Designing a minibinder against toxin CcdB

The target is toxin CcdB from Sphingomonadaceae: MARFDVIKTKSDALVVDCQSEFLEYLQTRFVIPLLPPDLEPKIAERLNPVFLIEGQNYVLYPQFSASIAVRELGPPVASLANQHSRIIDALDMLVSGF

The starting binder is: STEVEIRKRALEAKIADLERFVAQHSGPAAETAKQRLKWIREFADAMGDGPENLRLIKSLEVLLYIVSASFKSALAAAQ

Structure prediction before any mutation:
Amino acid sequence: MARFDVIKTKSDALVVDCQSEFLEYLQTRFVIPLLPPDLEPKIAERLNPVFLIEGQNYVLYPQFSASIAVRELGPPVASLANQHSRIIDALDMLVSGF
Amino acid sequence: STEVEIRKRALEAKIADLERFVAQHSGPAAETAKQRLKWIREFADAMGDGPENLRLIKSLEVLLYIVSASFKSALAAAQ
């Protein structure tokens, strides 16, 4: 499991794993959900960026980021590692407001 | 459609169940879960009634799962 892997959980949720490689010993992973664009987020582009994953658009929701148990995670289905700056920027906006 | 109505009712029941479970606890994890449940209810209340809302219901079920899993993980860590 690599940082910024897109993972389907046991309950069929799609999340991006943002856990630092230096903290892989923890029994939880920090994840951010990815949802189809049916919800209308209040603040758009930077806080809730859109990613194309296997031909479908998904919206990142850092507002619902959470640590969940490793046993809830399935295998990776894609990677957003090449777009990590967009994910980090969204988290920065949530934490600092910039 | 009948499927959307059934799933919307099931979603509302799941929200209420988790709210009741969270209400049995106090502290920062419980307050965070309460706020996130409030957001999920706001999304659910804004939902229309048409069959196109099946995908939206599924998305809210995912968010509810994340809130539940996170809260339970926080409870386990506090032991």
């Amino acid at each position: 499991m690599a940082r910024f892997d897109v993972i389907k959980t046991k309950s069929d949720a799609l999340v991006v794993d943002c856990q630092s490689e230096f903290l892989e010993y923890l029994q939880t992973r920090f994840v951010i959900p990815l949802l189809p664009p049916d919800l209308e987020p209040k603040i758009a582009e930077r806080l809730n960026p859109v990613f194309l994953i296997e031909g479908q658009n998904y919206v990142l929701y850092p507002q619902f980021s959470a640590s969940i148990a490793v046993r809830e995670l399935g295998p990776p289905v894609a990677s957003l590692a090449n777009q990590h700056s967009r994910i980090i920027d969204a988290l920065d906006m949530l934490v600092s407001g910039f | 459609s009948t499927e959307v109505e059934i799933r919307k009712r099931a979603l509302e029941a799941k929200i209420a169940d988790l709210e009741r479970f969270v209400a049995q606890h106090s502290g920062p994890a419980a307050e965070t879960a309460k706020q996130r449940l409030k957001w999920i209810r706001e999304f659910a209340d804004a939902m229309g009634d048409g069959p196109e809302n099946l995908r939206l219901i599924k998305s809210l079920e995912v968010l509810l799962y994340i809130v539940s899993a996170s809260f339970k993980s926080a409870l386990a860590a506090a032991q």

All structures and binding effects here are computed predictions, and none is an experimental measurement.

Q: Binder K72, in helix 3, has no steady contact with the target. Verdict on K72->E?

A: Predicted to be neutral, so the starting binder remains the working design. The glutamate finds no steady partner either, and binder A69 loses touch with target I68. The charge probably matters little this far from the target.

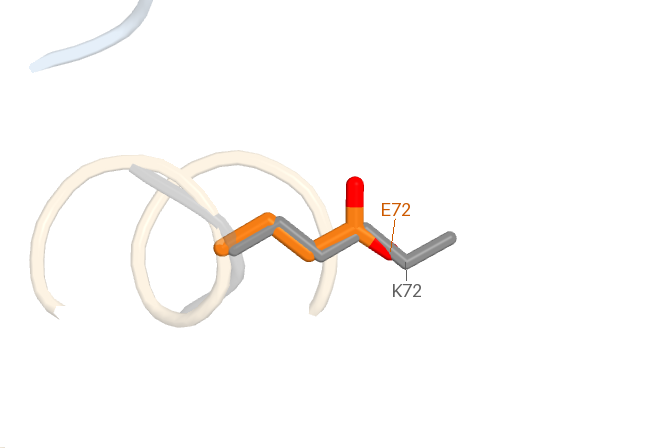
K72->E, with no target residue near enough to draw; close-ups show the old side chain in gray, the new one in orange and target residues in blue. Each close-up shows one of several predicted models, with close polar atoms joined by dashes; the description keeps to bonds found in a majority of the models.

Q: Binder R55, in helix 3, lies against target D38 and forms a salt bridge with it. Briefly, what is the expected effect of R55->Q on binding?

A: Little or none is expected, and R55 stays. Glutamine gives up the salt bridge but rests against target P36 and D38, while binder S59 gains a hydrogen bond to D38. These new contacts may offset the lost charge pair.

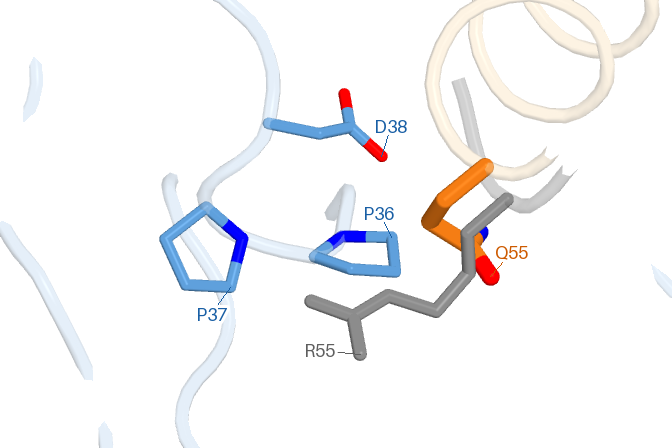
R55->Q beside target P36, P37 and D38.

Q: Binder I40, in helix 2, sits against F64 in a target loop. Give me a call on I40->T: keep, cut, or indifferent?

A: Cut; predicted binding worsens. Threonine only grazes F64. Binder R55 also shifts from target D38 toward P36, and binder Y65 loses target T9 and S11. A smaller, more polar side chain probably covers the aromatic ring poorly.

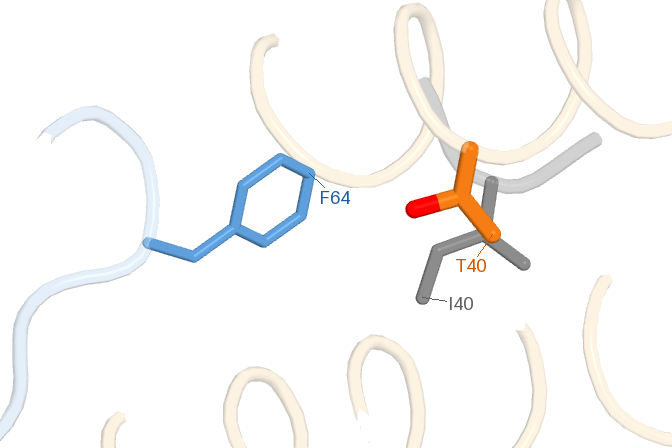
I40->T beside target F64.

Q: Binder R36, in helix 2, also touches target F64, and it hydrogen-bonds to the backbone of target S65. Verdict on R36->K?

A: Beneficial in the prediction, and K36 enters the working design. Lysine makes the same contacts, so they do not explain the gain. Its slimmer tip may fit more easily against this loop while still donating the hydrogen bond.

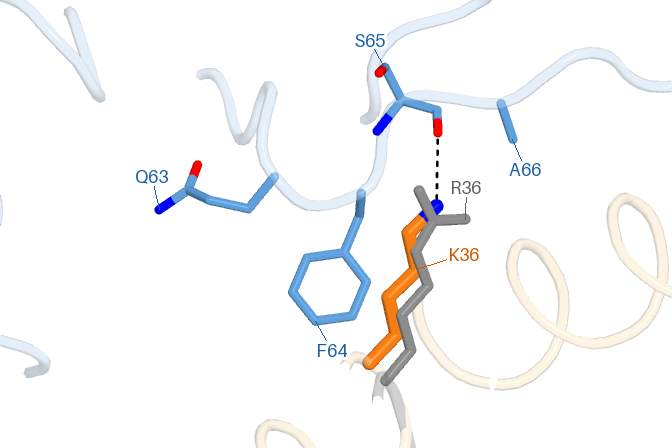
R36->K beside target Q63, F64, S65 and A66.

Q: Binder S59, in helix 3, touches target L35. What should we expect S59->N to do to binding?

A: It is expected to diminish binding, so serine stays. Asparagine touches target L35 and L39 and hydrogen-bonds to the backbone of target P36. The added contacts do not pay off, perhaps because a larger polar group is costly to bury beside leucines.

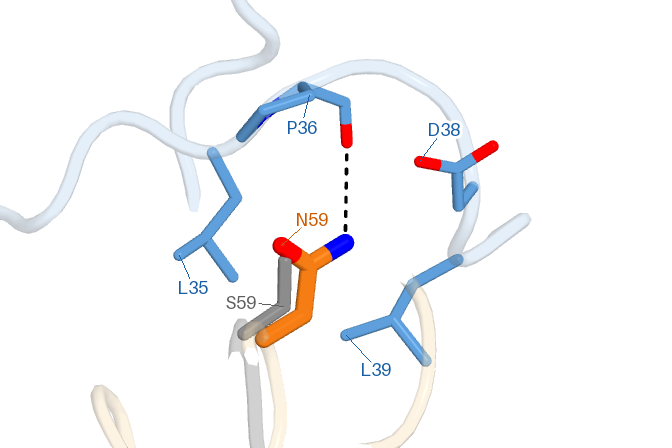
S59->N beside target L35, P36, D38 and L39.

Q: Binder A69, in helix 3, meets I68 on a target strand. Your call on A69->V: keep, cut, or indifferent?

A: Keep; computed binding improves, and V69 joins the working design. Valine meets the same I68, and its extra methyl groups plausibly cover more of that hydrophobic side chain.

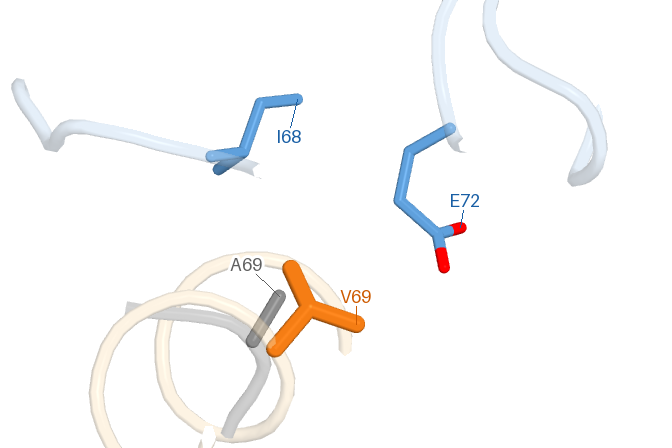
A69->V beside target I68 and E72.

Q: In helix 3, binder L63 nestles among target P33, L35 and F64, while binder I66 brushes target V15, F64 and A66. Verdict on L63->K and I66->F together?

A: Strongly detrimental in the prediction, and both are discarded. The binder no longer takes a reliable position on the target, so no new contacts can be trusted. Burying a charge in a hydrophobic patch could be responsible, as could crowding by the ring, and this step cannot separate them.

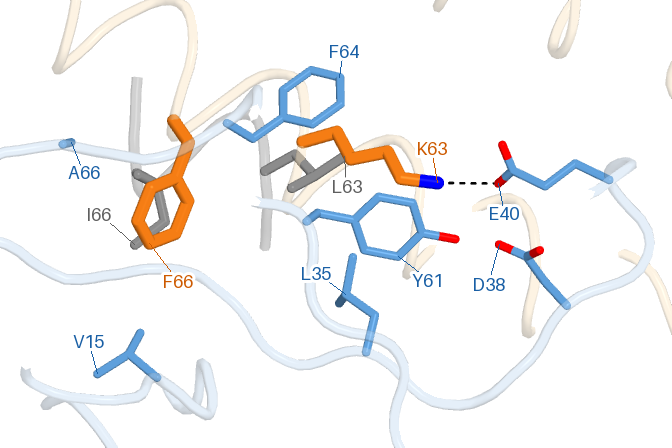
L63->K and I66->F with target V15, L35, D38, E40, Y61, F64 and A66.

Q: In the current working design, binder S59 touches both target L35 and L39. What is the expected effect of S59->N here?

A: Binding is expected to weaken, and the mutation is dropped. Asparagine keeps L35 and again bonds to the backbone of target P36, but it misses L39, and binder L56 loses target D38. The larger side chain may disturb the fit along this loop.

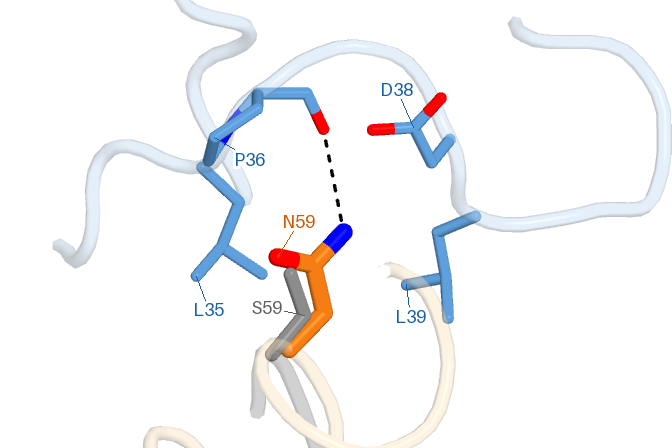
S59->N with target L35, P36, D38 and L39 around it.

Q: Binder L56, in helix 3, rests against target D38 and L39. Keep, cut, or indifferent on L56->K?

A: Keep; predicted binding improves, and K56 is carried forward. Lysine retains both neighbours, and binder F43 gains contact with target E40. Its hydrocarbon stem can stand in for leucine while its positive tip probably suits this acidic loop, although no salt bridge appears.

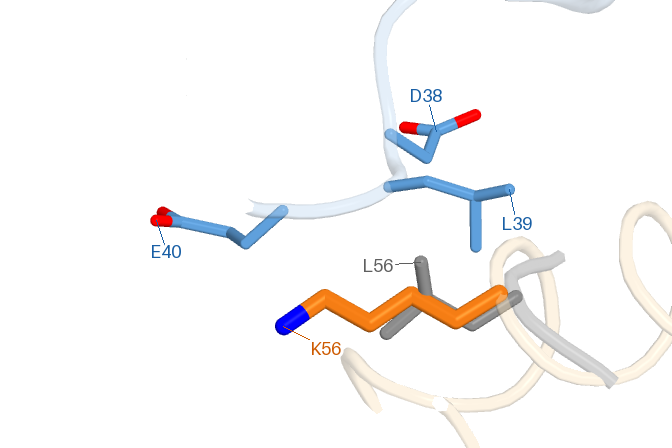
L56->K beside target D38, L39 and E40.

Q: With K56 now a helical turn away, binder S59 still touches target L35 and L39. Verdict on S59->N in this setting?

A: Predicted to be detrimental, so S59 remains. Asparagine holds both leucines and bonds to the backbone of target P36, while binder F43 loses target E40. The same result on three backgrounds suggests that the amide itself fits poorly, despite its hydrogen bond.

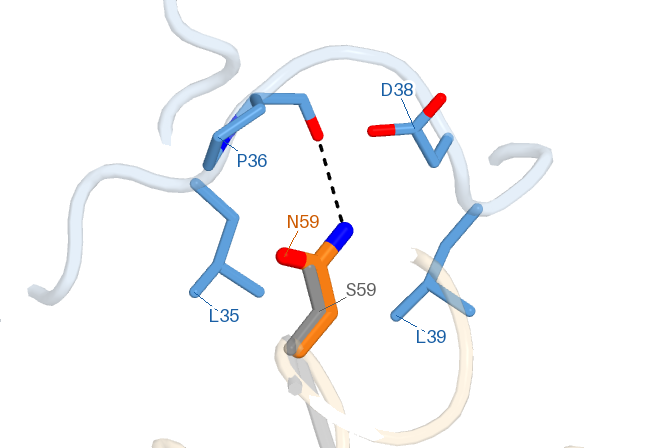
S59->N among target L35, P36, D38 and L39.

Q: Binder K36 lies along target F64 and hydrogen-bonds to the backbone of target S65. How should K36->Y affect binding?

A: It is expected to diminish binding greatly, and lysine stays. Tyrosine touches target Q63 and F64, but its hydrogen bond goes to the backbone of Q63 instead of S65, and binder W39 loses Q63. Arginine and lysine both reach S65 with a flexible, positively charged chain, which a rigid ring probably cannot imitate.

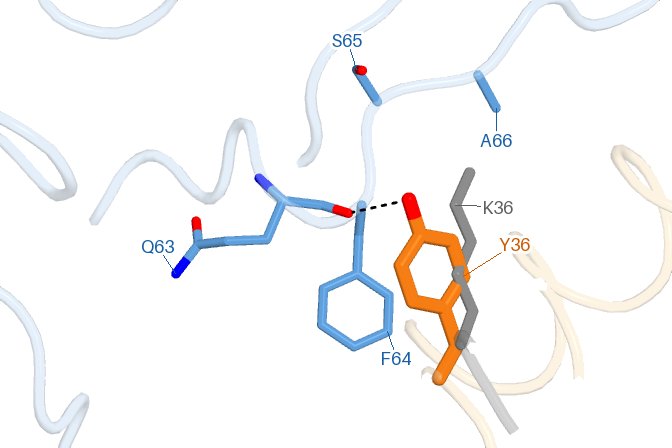
K36->Y beside target Q63, F64, S65 and A66.

Q: Binder S70, in helix 3, only skims target A66, S67 and I68. Give me a call on S70->A: keep, cut, or indifferent?

A: Indifferent; computed binding is about flat, and the working design keeps serine. Alanine skims the same residues. Binder S73 gains a hydrogen bond to the backbone of target A69, while binder F43 loses target E40. The hydroxyl at position 70 seems to contribute little.

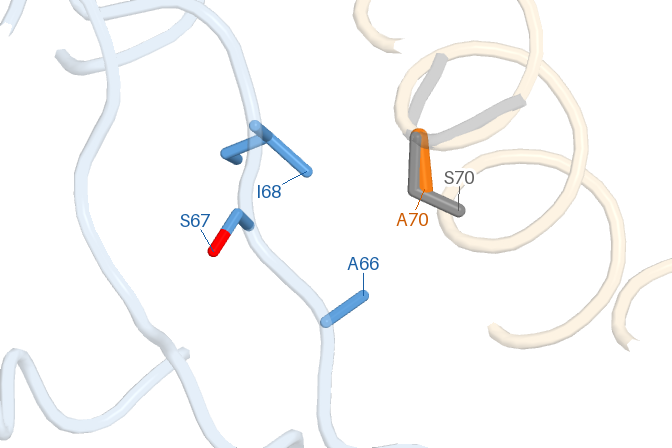
S70->A beside target A66, S67 and I68.

Q: Binder V62, in helix 3, contacts the target's strand residues A13 and L35. Verdict on V62->S?

A: Predicted to be beneficial, and S62 enters the working design. Serine makes only faint contact with those residues, and binder F43 loses target E40, so the contacts do not account for the gain. A smaller side chain might let the helix settle more comfortably, but that is a guess.

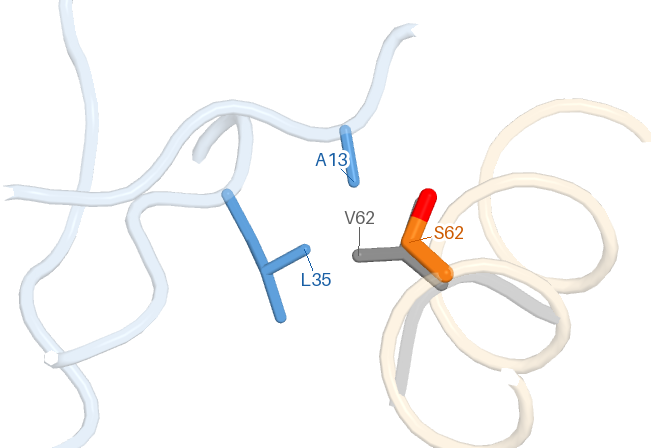
V62->S beside target A13 and L35.

Q: Binder S70 lightly touches target A66, S67 and I68, and binder K72 has no steady partner. What is the expected effect of S70->G and K72->E together?

A: They are expected to enhance binding, and both are carried forward. Glycine stays in light contact with the same strand, the glutamate has no steady partner, and binder S73 hydrogen-bonds to the backbone of target A69. That bond also appeared with S70->A, which brought no gain, so it is an incomplete explanation. K72->E alone was neutral on an earlier background and glycine was not tried alone, so the credit belongs to the pair.

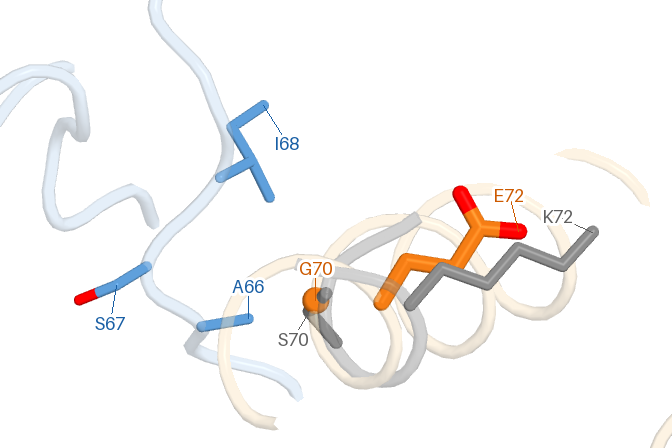
S70->G and K72->E, with target A66, S67 and I68.

Q: Binder I66 now rests against target P33. Your call on I66->V: keep, cut, or indifferent?

A: Indifferent; predicted binding hardly moves, and I66 stays. Valine still reaches P33, so isoleucine's extra carbon appears dispensable in this hydrophobic contact.

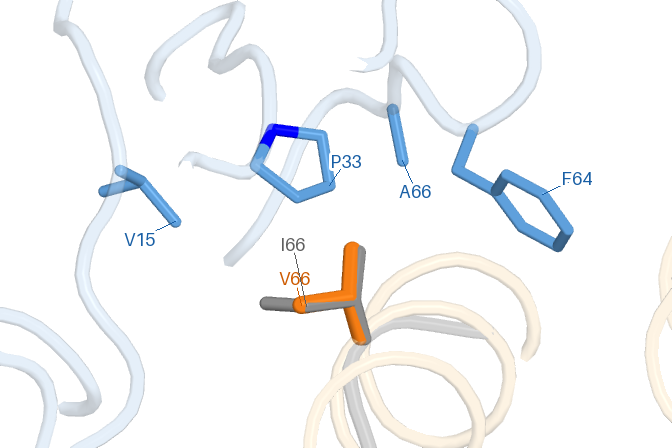
I66->V beside target V15, P33, F64 and A66.

Q: Binder L60, in helix 3, sits against target L39. Verdict on L60->R?

A: Strongly detrimental in the prediction, so leucine stays. Arginine leaves L39 and only grazes target E40. Binder K56 also loses L39 and binder I66 loses target P33, although binder F43 picks up target F64. The acidic loop seems unable to repay the loss of a leucine-to-leucine contact, and the disturbance appears to spread along the helix.

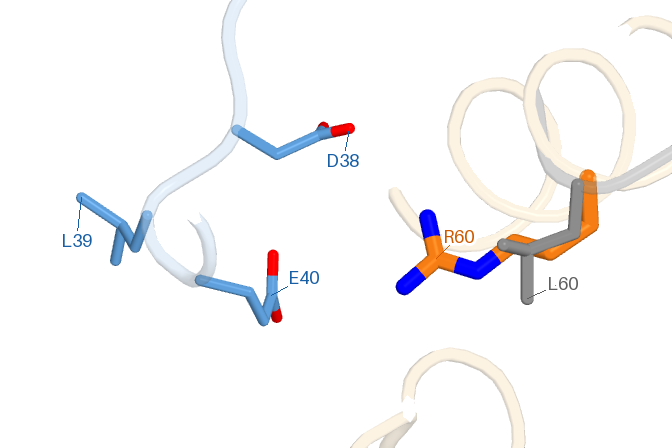
L60->R beside target D38, L39 and E40.

Q: Binder Y65, in helix 3, lies against target T9 and S11 and hydrogen-bonds to target E72. What should we expect Y65->F to do to binding?

A: No real effect is expected, and tyrosine is retained. Phenylalanine keeps T9 and S11 but cannot make the hydrogen bond. The ring probably does the useful work, with the bond worth little against competing water.

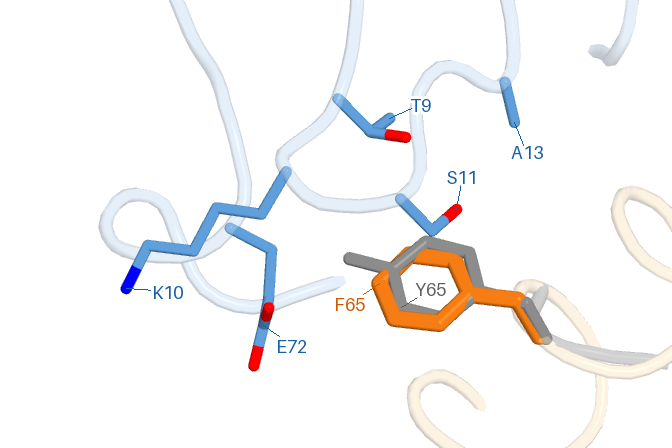
Y65->F beside target T9, K10, S11, A13 and E72.

Q: Binder L63 fits among target P33, L35 and F64. Keep, cut, or indifferent on L63->H?

A: Cut; predicted binding worsens sharply, and the binder has no dependable placement from which to read contacts. A flat, polar ring probably suits this hydrophobic patch badly. Since this mutation stands alone, it shows that position 63 is sensitive, and suggests that L63->K could have been enough to spoil the earlier pair.

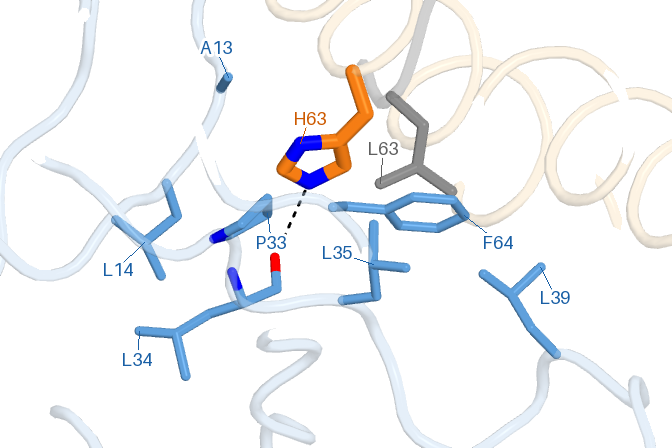
L63->H with target A13, L14, P33, L34, L35, L39 and F64.

The best design overall carries R36->K, L56->K, V62->S, A69->V, S70->G and K72->E. It is predicted to bind far better than the starting binder, with a confidently modelled interface.

Its sequence is: STEVEIRKRALEAKIADLERFVAQHSGPAAETAKQKLKWIREFADAMGDGPENLRKIKSLESLLYIVSVGFESALAAAQ

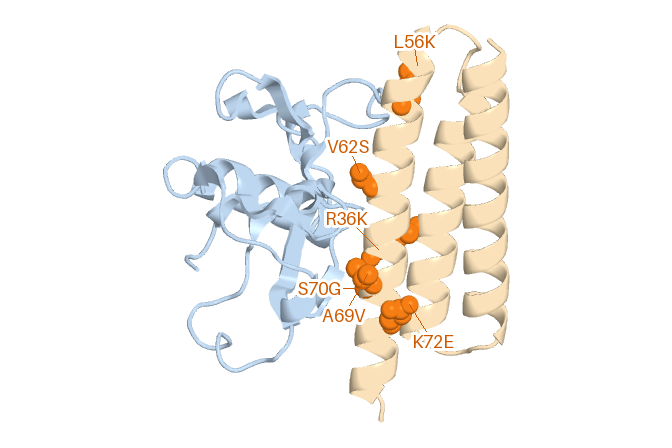
The whole final complex, with the target in pale blue, the binder in pale orange and the side chains that differ from the start as orange spheres.

What does this target want from a binder? The predictions favor hydrophobic cover for its P33, L35, L39 and F64, supplied by binder L63, L60 and I40. Binder W39 and V67 also meet target F64, and binder F43 meets target L39, though these were never mutated. Isoleucine or valine serves at binder position 66, and valine is preferred to alanine at 69, against target I68.

Around that core, the predictions favor lysine at binder position 36, reaching the backbone of target S65, and at 56, beside the acidic loop around target D38. They prefer a small serine at binder positions 59 and 62, and G70 together with E72 in the binder. Either tyrosine or phenylalanine serves at 65, and arginine or glutamine at 55.

They weigh against polar or charged replacements at binder positions 40, 60 and 63, tyrosine at 36, and asparagine at 59. On this surface, preserving the hydrophobic fit appears to matter more to predicted binding than adding a hydrogen bond.